# Designing a nanobody against a HicB antitoxin

The target is a bacterial HicB family antitoxin from a type II toxin-antitoxin system: MKYPIIVHKDPESNFGVTVPDFPGCFSAGDTMEEALQNTEEAILTHIEGLLLDNDPIPSPSSIEELLKRNNDVSAIWGVVSIDLNKLSERTKRVNITIPEKLLSKIDAYAEKEGETRSGLLVTATLEYISHHALN

The starting binder is a nanobody: QVKLEESGGGLVQAGRSLRLSCAASEHRFSYYALGWFRQAPGKERESVAVIFGFKDRTSYADSVKGRFTISRDNAKKTLYLQMNSLKPEDTAVYYCAALQSYDYPEDSWGQGTQVTVSS

Modelled complex:
Amino acid sequence: MKYPIIVHKDPESNFGVTVPDFPGCFSAGDTMEEALQNTEEAILTHIEGLLLDNDPIPSPSSIEELLKRNNDVSAIWGVVSIDLNKLSERTKRVNITIPEKLLSKIDAYAEKEGETRSGLLVTATLEYISHHALN
Amino acid sequence: QVKLEESGGGLVQAGRSLRLSCAASEHRFSYYALGWFRQAPGKERESVAVIFGFKDRTSYADSVKGRFTISRDNAKKTLYLQMNSLKPEDTAVYYCAALQSYDYPEDSWGQGTQVTVSS
Repeated sequence: MKYPIIVHKDPESNFGVTVPDFPGCFSAGDTMEEALQNTEEAILTHIEGLLLDNDPIPSPSSIEELLKRNNDVSAIWGVVSIDLNKLSERTKRVNITIPEKLLSKIDAYAEKEGETRSGLLVTATLEYISHHALN
Repeated sequence: QVKLEESGGGLVQAGRSLRLSCAASEHRFSYYALGWFRQAPGKERESVAVIFGFKDRTSYADSVKGRFTISRDNAKKTLYLQMNSLKPEDTAVYYCAALQSYDYPEDSWGQGTQVTVSS
């Protein structure tokens, strides 16, 4: 998943990052690289909180739409990629039973997309839960 | 959105300490970025201290570094500002706020609490 971000140069903290799709999600860093790295962690923390609260996860906005509302010439627009396999520092190894033909489809699709079996299952489960969060 | 209510202000002598509290009604408190801001008479509101929603990373204005400490209690949904070694220049109305994106409404700030530091 990829979310738009806005990077600002802040005199008090060298770089501030706003994530428009996540109210209350803000990051910073002493360097651009640190700020971007911290932004992924901030978003993952926010997603974990939303999941625990059974709240929907925001869909990424388009940068084009966000540009219509922001004319700060000092802002740097960007995109941050989220590795959904990082949702918890406490990953658990589990044993599950999956129908053999479905497992073959899972593995074929994961290979096609350059993902692991576990990575695909995490992503697919998150997307499903997000679509059904309001049930 | 986030509903915030500040308390703990008052009159205090220079060199003394004061602790501000901010009660939040938002269930998302533990992962929101929150901050303390202040406004002296005739001046614009300025950032004092920020606590981020991840790893409790903090940031401070240069004028308060080493004297003020921001913290939070997620169980009580309360944000704190410990203000040590107070100076007359710290006199202001102090506000807590959810740090924010583009479209946050007027409810992102509390009503404020007055801190007055006498010489």

Residues are numbered sequentially along each chain, without an antibody numbering scheme. The starting site takes in the target's Pro23–Gly24 loop, a strand carrying Phe26, Ser27 and Ala28, and a helix running through Asn38, Glu41 and His46 to Asp53. All three binding loops of the nanobody, CDR1 to CDR3, touch the target.

Every structure and outcome here is a computational prediction, untested in the laboratory. Each variant is built from and compared with the parent, the best design so far.

## The CDR3 tip and the Phe26 strand

The binder's Asp103, in CDR3, only grazes the target's Arg69. How does D103N alter the interaction?

Result: The predicted interaction is essentially unaltered. Asn103 finds no stable partner, and the binder's Tyr102 loses its contacts with the target's Ile6 and Asn70. The negative charge seems dispensable.

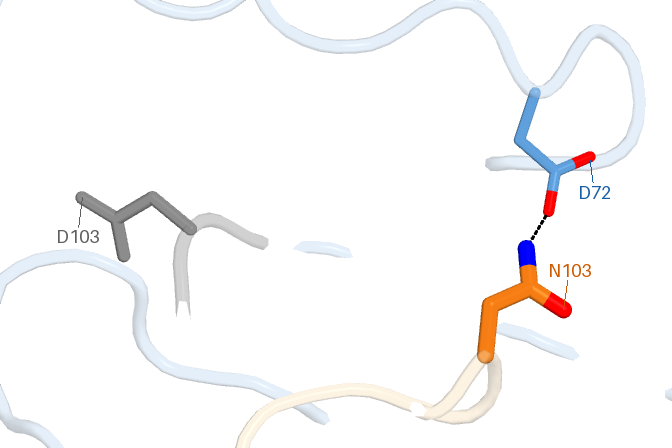
D103N near target Asp72, with the old binder laid onto the new pose (old side chain gray, new orange, target blue). These views use one predicted model apiece and draw its polar contacts as dashes; the description keeps to bonds found in a majority of the models.

Next door, the binder's Tyr104 rests against the target's Pro23. Is the Y104F variant worse at binding than the parent?

Result: No, it is predicted to be equivalent. Phe104 makes no lasting contact. Elsewhere, binder Tyr31 reaches target Leu50, while binder Arg57 loses its salt bridge to target Glu34. The hydroxyl appears to matter little in this pose.

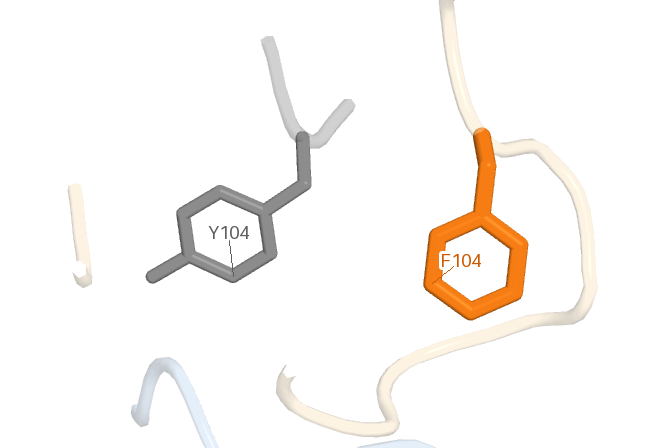
Y104F with the old binder laid onto the new pose and no target residue close enough to draw.

Say we engineer D103E, lengthening the binder side chain that brushes the target's Arg69. Gain, loss, or no real change?

Result: No real change is predicted, although Glu103 forms a salt bridge with Arg69. An exposed ion pair may barely repay the cost of displacing water.

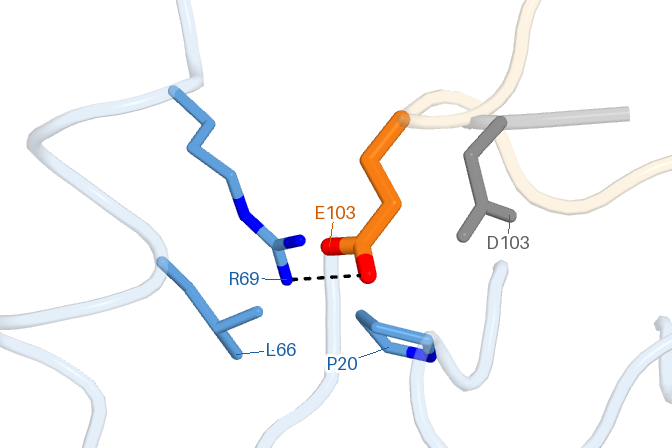
D103E with target Pro20, Leu66 and Arg69, the old binder laid onto the new pose.

In CDR2, the binder's Phe52 lies across the target's Phe26, Ser27 and Ala28. Does F52Y render the binder less effective?

Result: No, it is modelled as about equally effective. Tyr52 covers the same residues, suggesting that the ring does the work. The starting design remains the parent.

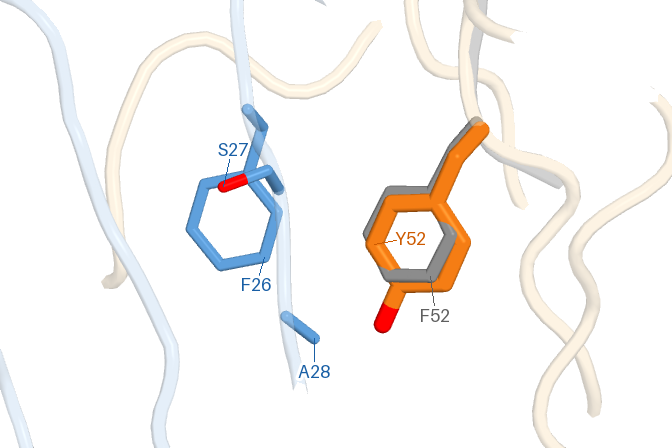
F52Y with target Phe26, Ser27 and Ala28.

## The face of the helix

The binder's Tyr31, in CDR1, packs against the target's His46 and Gly49 and hydrogen-bonds to Asp53. The binder's Leu99, in CDR3, touches target Phe26. Does the nanobody bind better with Y31H and L99V?

Result: No, predicted binding is worse, and the variant cannot be placed reliably on the target. Both side chains shrink, so either might leave a gap.

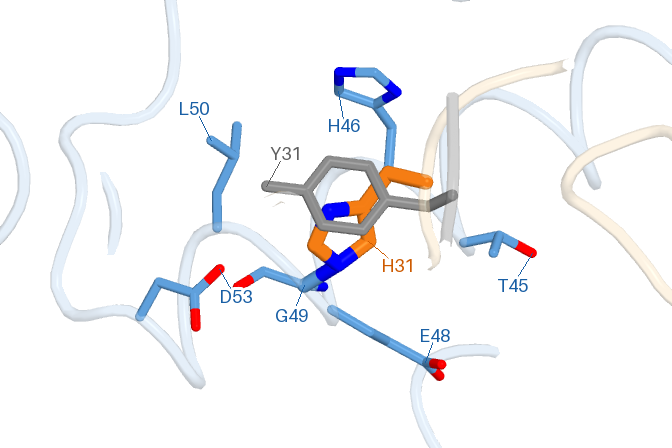
Y31H with target Thr45, His46, Glu48, Gly49, Leu50 and Asp53.

The binder's Phe54, in CDR2, sits against the target's Ser27, Asn38, Glu41 and Ala42. How does F54Y, together with Y31R in place of the ring over target His46, alter the interaction?

Result: The predicted interaction is diminished, with no dependable pose. Arginine could in principle pair with the target's Asp53, but may be a poor replacement for a ring lying on the helix. The two substitutions cannot be judged separately.

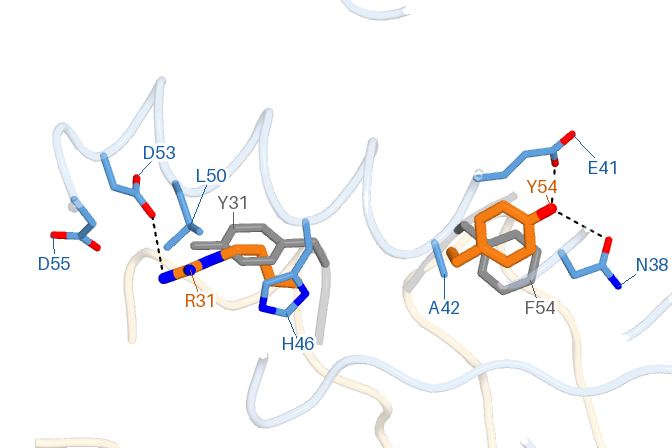
F54Y and Y31R with target Asn38, Glu41, Ala42, His46, Leu50, Asp53 and Asp55.

Y31L and F54E remove both of those helix-facing rings from the binder. Is this variant worse than the parent?

Result: Yes, it is predicted to be worse, and its placement is uncertain. Leucine cannot hydrogen-bond to the target's Asp53, and glutamate may be repelled by target Glu41. Every variant lacking Tyr31 has lost ground, though always alongside another substitution.

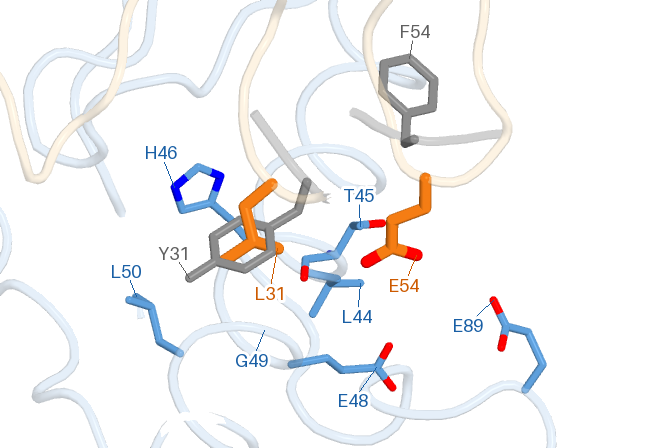
F54E and Y31L, laid onto the parent's pose, with target Leu44, Thr45, His46, Glu48, Gly49, Leu50 and Glu89.

## CDR3 beside Pro23

The binder's Ser101 lightly touches the target's Thr18, Pro20 and Pro23. Say we remove its side chain with S101G. Gain, loss, or no real change?

Result: No real change in predicted binding. Gly101 just brushes target Phe26, and binder Phe52 slips off target Ser27. The serine probably contributes little.

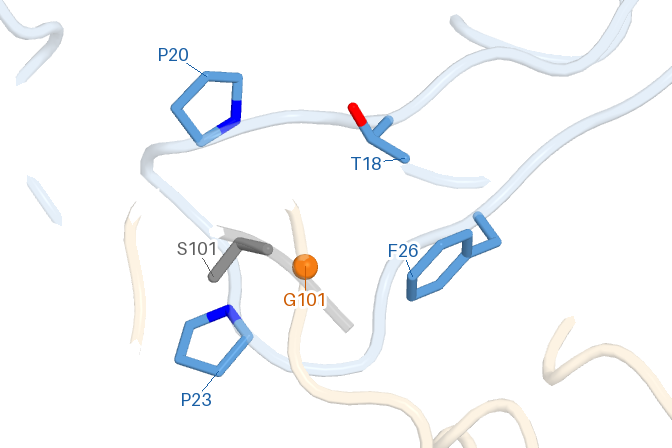
S101G with target Thr18, Pro20, Pro23 and Phe26.

The binder's Gln100 skims the target's Pro23 and Gly24, while its Asp103 grazes target Arg69. Do Q100L and D103P render the binder less effective?

Result: No, it is predicted to be more effective, and this variant becomes the parent. Leu100 packs against Pro23, and Pro103 lies at the edge of target Asp72. Binder Tyr102 lets go of target Ile6 and Asn70. Leucine may suit the nonpolar proline ring, and Pro103 may stiffen CDR3, but neither is tested alone.

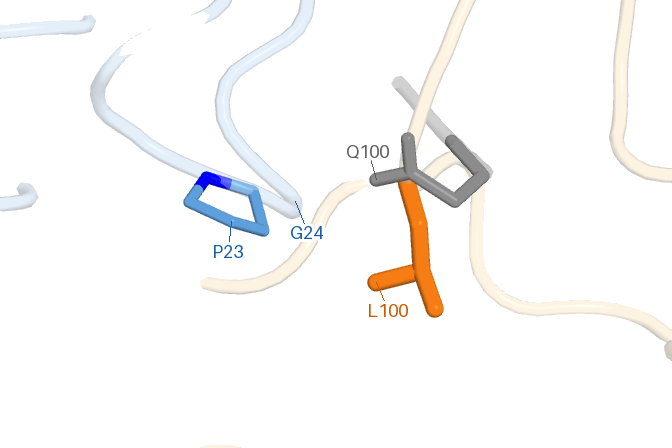
Q100L with target Pro23 and Gly24.

The binder now has Leu99 on the target's Phe26 and Leu100 on its Pro23. Does it bind better with L99I and L100Q?

Result: No, worse by prediction, with no trustworthy pose. Restoring glutamine may forfeit the nonpolar contact, or isoleucine's branch near the backbone may fit badly.

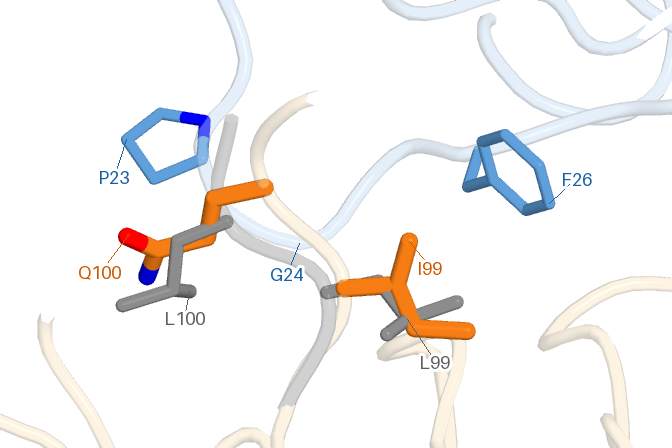
L99I and L100Q with target Pro23, Gly24 and Phe26.

## The CDR2 turn

The binder's Gly53 makes only slight contact with the target's Thr45. How does G53Y alter the interaction?

Result: The predicted interaction is greatly diminished, and no convincing pose emerges. There may be no room for a ring here, or the turn may need backbone angles that glycine adopts most easily.

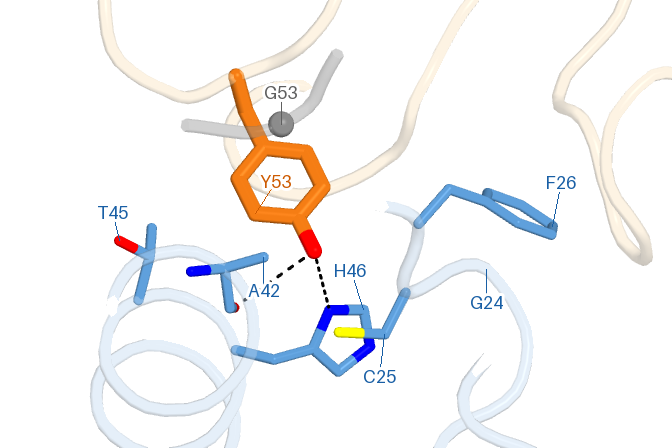
G53Y with target Gly24, Cys25, Phe26, Ala42, Thr45 and His46.

In this parent, the binder's Phe54 contacts the target's Ser27, Asn38, Glu41, Ala42 and Thr45. Is the F54A variant worse at binding?

Result: No, it is predicted to be better and becomes the parent. Ala54 packs on Thr45 and hydrogen-bonds to it through the backbone. The binder's Tyr31, Val50 and Arg57 gain contacts with target Thr45, Phe26 and Asn38, respectively. Binder His27 leaves target Asp53 and Asp55, and binder Tyr32 leaves target Pro23. The ring, for all its contacts, may have kept CDR2 from settling against the helix.

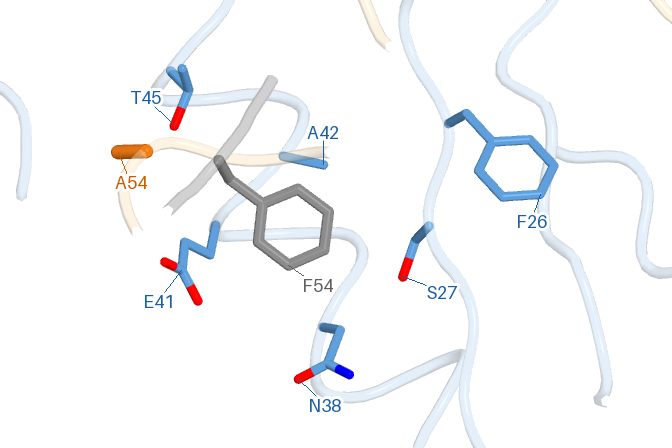
F54A with target Phe26, Ser27, Asn38, Glu41, Ala42 and Thr45.

## CDR3 along the strands

The binder's Leu99 packs on the target's Phe26 and shares a backbone hydrogen bond with Gly24. Binder Asp107 has no regular partner. Say we engineer L99E and D107S. Gain, loss, or no real change?

Result: A predicted gain, and both substitutions are carried forward. Glu99 only grazes Gly24, and Ser107 stays clear of the target. Binder Leu100 now packs on Phe26 and binder Arg57 on target Glu41, while binder Tyr32 and Tyr102 lose packing on target Gly24 and Thr18. CDR3 may be rearranging, but the new residues' own contacts do not explain the gain.

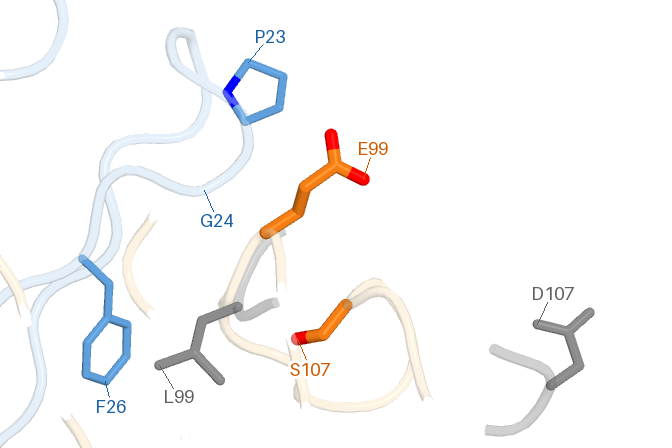
L99E and D107S with target Pro23, Gly24 and Phe26.

The binder's Tyr102 now rests on the target's His8 and hydrogen-bonds to Asp72, while its backbone bonds to Thr18. Does Y102I render the binder less effective?

Result: Yes, far less effective in the model. Ile102 keeps the His8 contact and backbone bond, and even adds packing on target Thr18 and Phe26. However, the Asp72 bond disappears, as does one from binder Tyr104 to His8. Extra nonpolar contact apparently cannot replace the ring and its hydroxyl.

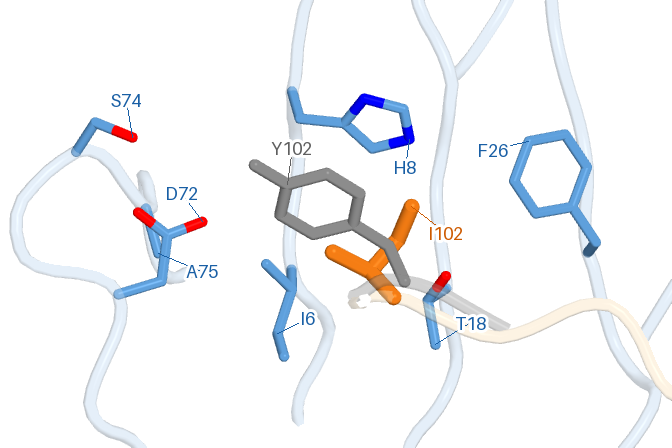
Y102I with target Ile6, His8, Thr18, Phe26, Asp72, Ser74 and Ala75.

## The acidic rim and the Phe26 patch

In CDR2, the binder's Arg57 lies against the target's Asn38 and forms a salt bridge with Glu41. Does the nanobody bind better with R57P?

Result: No, predicted binding is far worse, with no reliable placement. Proline removes both the charge and a backbone hydrogen-bond donor, so it may distort CDR2 as well as break the bridge.

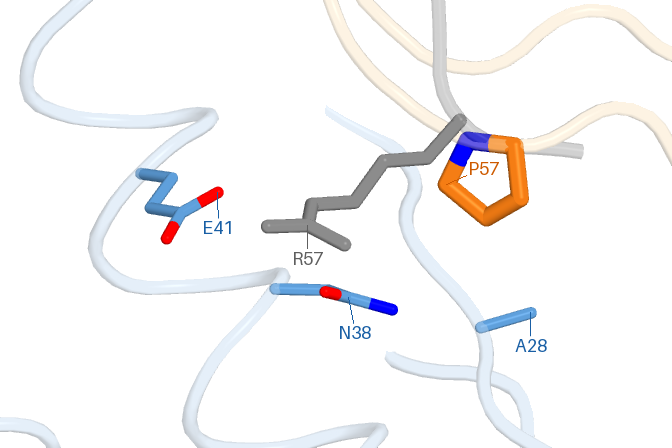
R57P with target Ala28, Asn38 and Glu41.

In CDR1, the binder's Arg28 forms a salt bridge with the target's Asp55. Binder Ala33 touches target Phe26 and bonds backbone to backbone with Gly24. How do R28E and A33L alter the interaction?

Result: The predicted interaction is greatly diminished and the pose unresolved. Glutamate would face a like charge, and leucine could crowd the close backbone pairing. Either could be responsible.

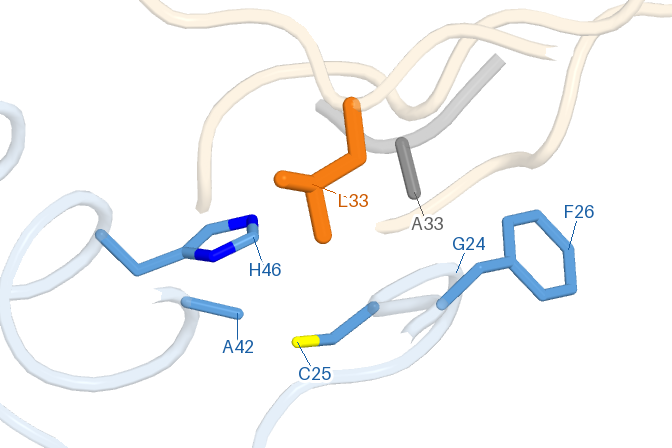
A33L with target Gly24, Cys25, Phe26, Ala42 and His46.

The binder's Phe52 now spans the target's Phe26, Ser27, Ala28 and Asn38, and its Ala54 sits on target Thr45. Is a variant with F52Y and A54Y worse than the parent?

Result: Yes, it is predicted to be worse. Tyr52 keeps the strand but loses Asn38. Tyr54 takes up much the same site as the original phenylalanine and gives up Thr45. Binder Tyr31 also leaves Thr45, and binder Lys55 and Arg57 loosen their hold on target Glu41. Since F52Y was neutral in the starting design, renewed bulk at position 54 is the likelier cause.

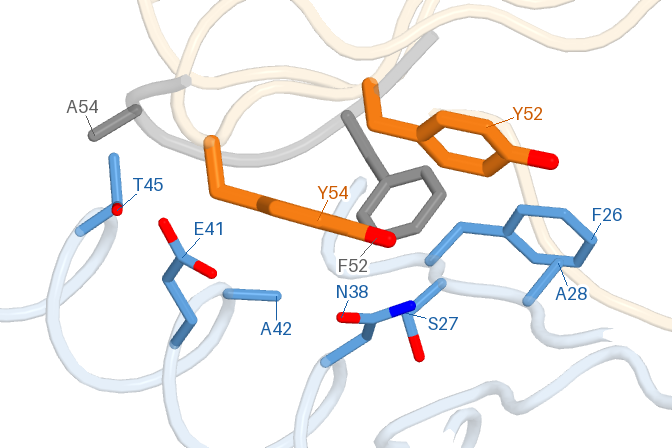
F52Y and A54Y with target Phe26, Ser27, Ala28, Asn38, Glu41, Ala42 and Thr45.

The binder's Lys55 packs against the target's Glu41 and bonds to it through the backbone. Say we combine K55R with F52Y, on the ring covering the target's Phe26 strand. Gain, loss, or no real change?

Result: A predicted loss. Tyr52 keeps its packing and adds hydrogen bonds to target Asn38 and the Ala28 backbone, but Arg55 scarcely reaches Glu41. That lost contact may outweigh the new bonds, though tyrosine could also suit this parent less well than the original.

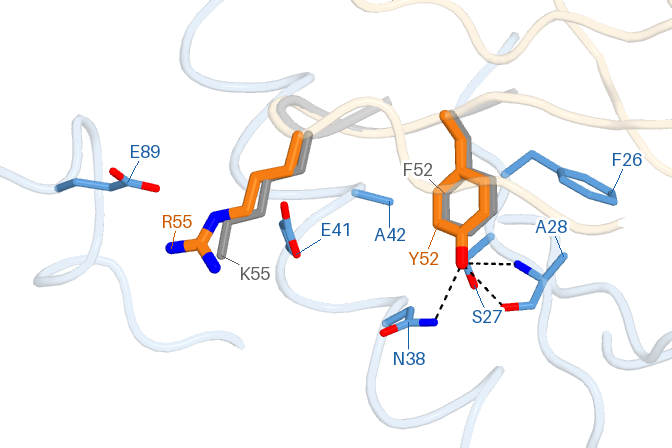
F52Y and K55R with target Phe26, Ser27, Ala28, Asn38, Glu41, Ala42 and Glu89.

## What the target asks of a binder

The best design carries F54A, L99E, Q100L, D103P and D107S: QVKLEESGGGLVQAGRSLRLSCAASEHRFSYYALGWFRQAPGKERESVAVIFGAKDRTSYADSVKGRFTISRDNAKKTLYLQMNSLKPEDTAVYYCAAELSYPYPESSWGQGTQVTVSS

It is predicted to bind far better than the starting nanobody, with moderate confidence in the modelled interface.

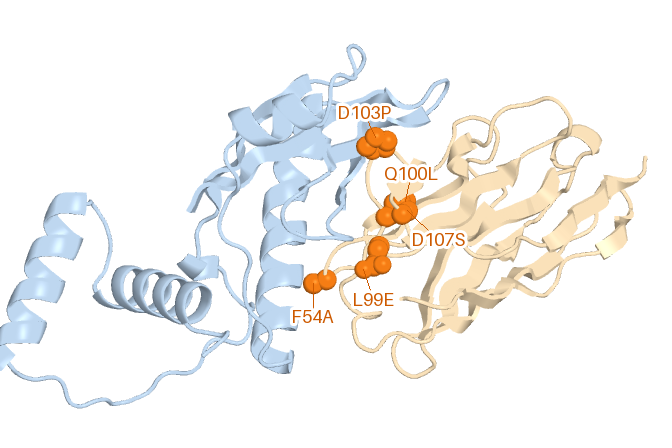
The final complex, target pale blue and binder pale orange, with side chains that differ from the start as orange spheres.

The predictions favor nonpolar cover for the target's Phe26, supplied by the binder's Ala33, Val50, Phe52, Leu100 and Tyr104. They favor tyrosine at binder position 102, packing on target His8 and bonding to Asp72. Tyrosine also appears to suit position 31, lying along the helix and bonding to target Asp53, although that evidence comes from paired substitutions.

Near the target's Thr45, the models prefer small residues, Gly53 and Ala54, which seem to let the binder's backbone approach. At the acidic rim they favor keeping Arg57 and, less certainly, Lys55 beside target Glu41, and Arg28 beside target Asp55. Position 103 tolerates varied chemistry.

The predictions argue against rings at binder positions 53 and 54, proline at 57 and isoleucine at 102, and more tentatively against acid at 28 or bulk at 33. Against this target, added contacts appear to help only when the loops still sit close and keep their polar partners.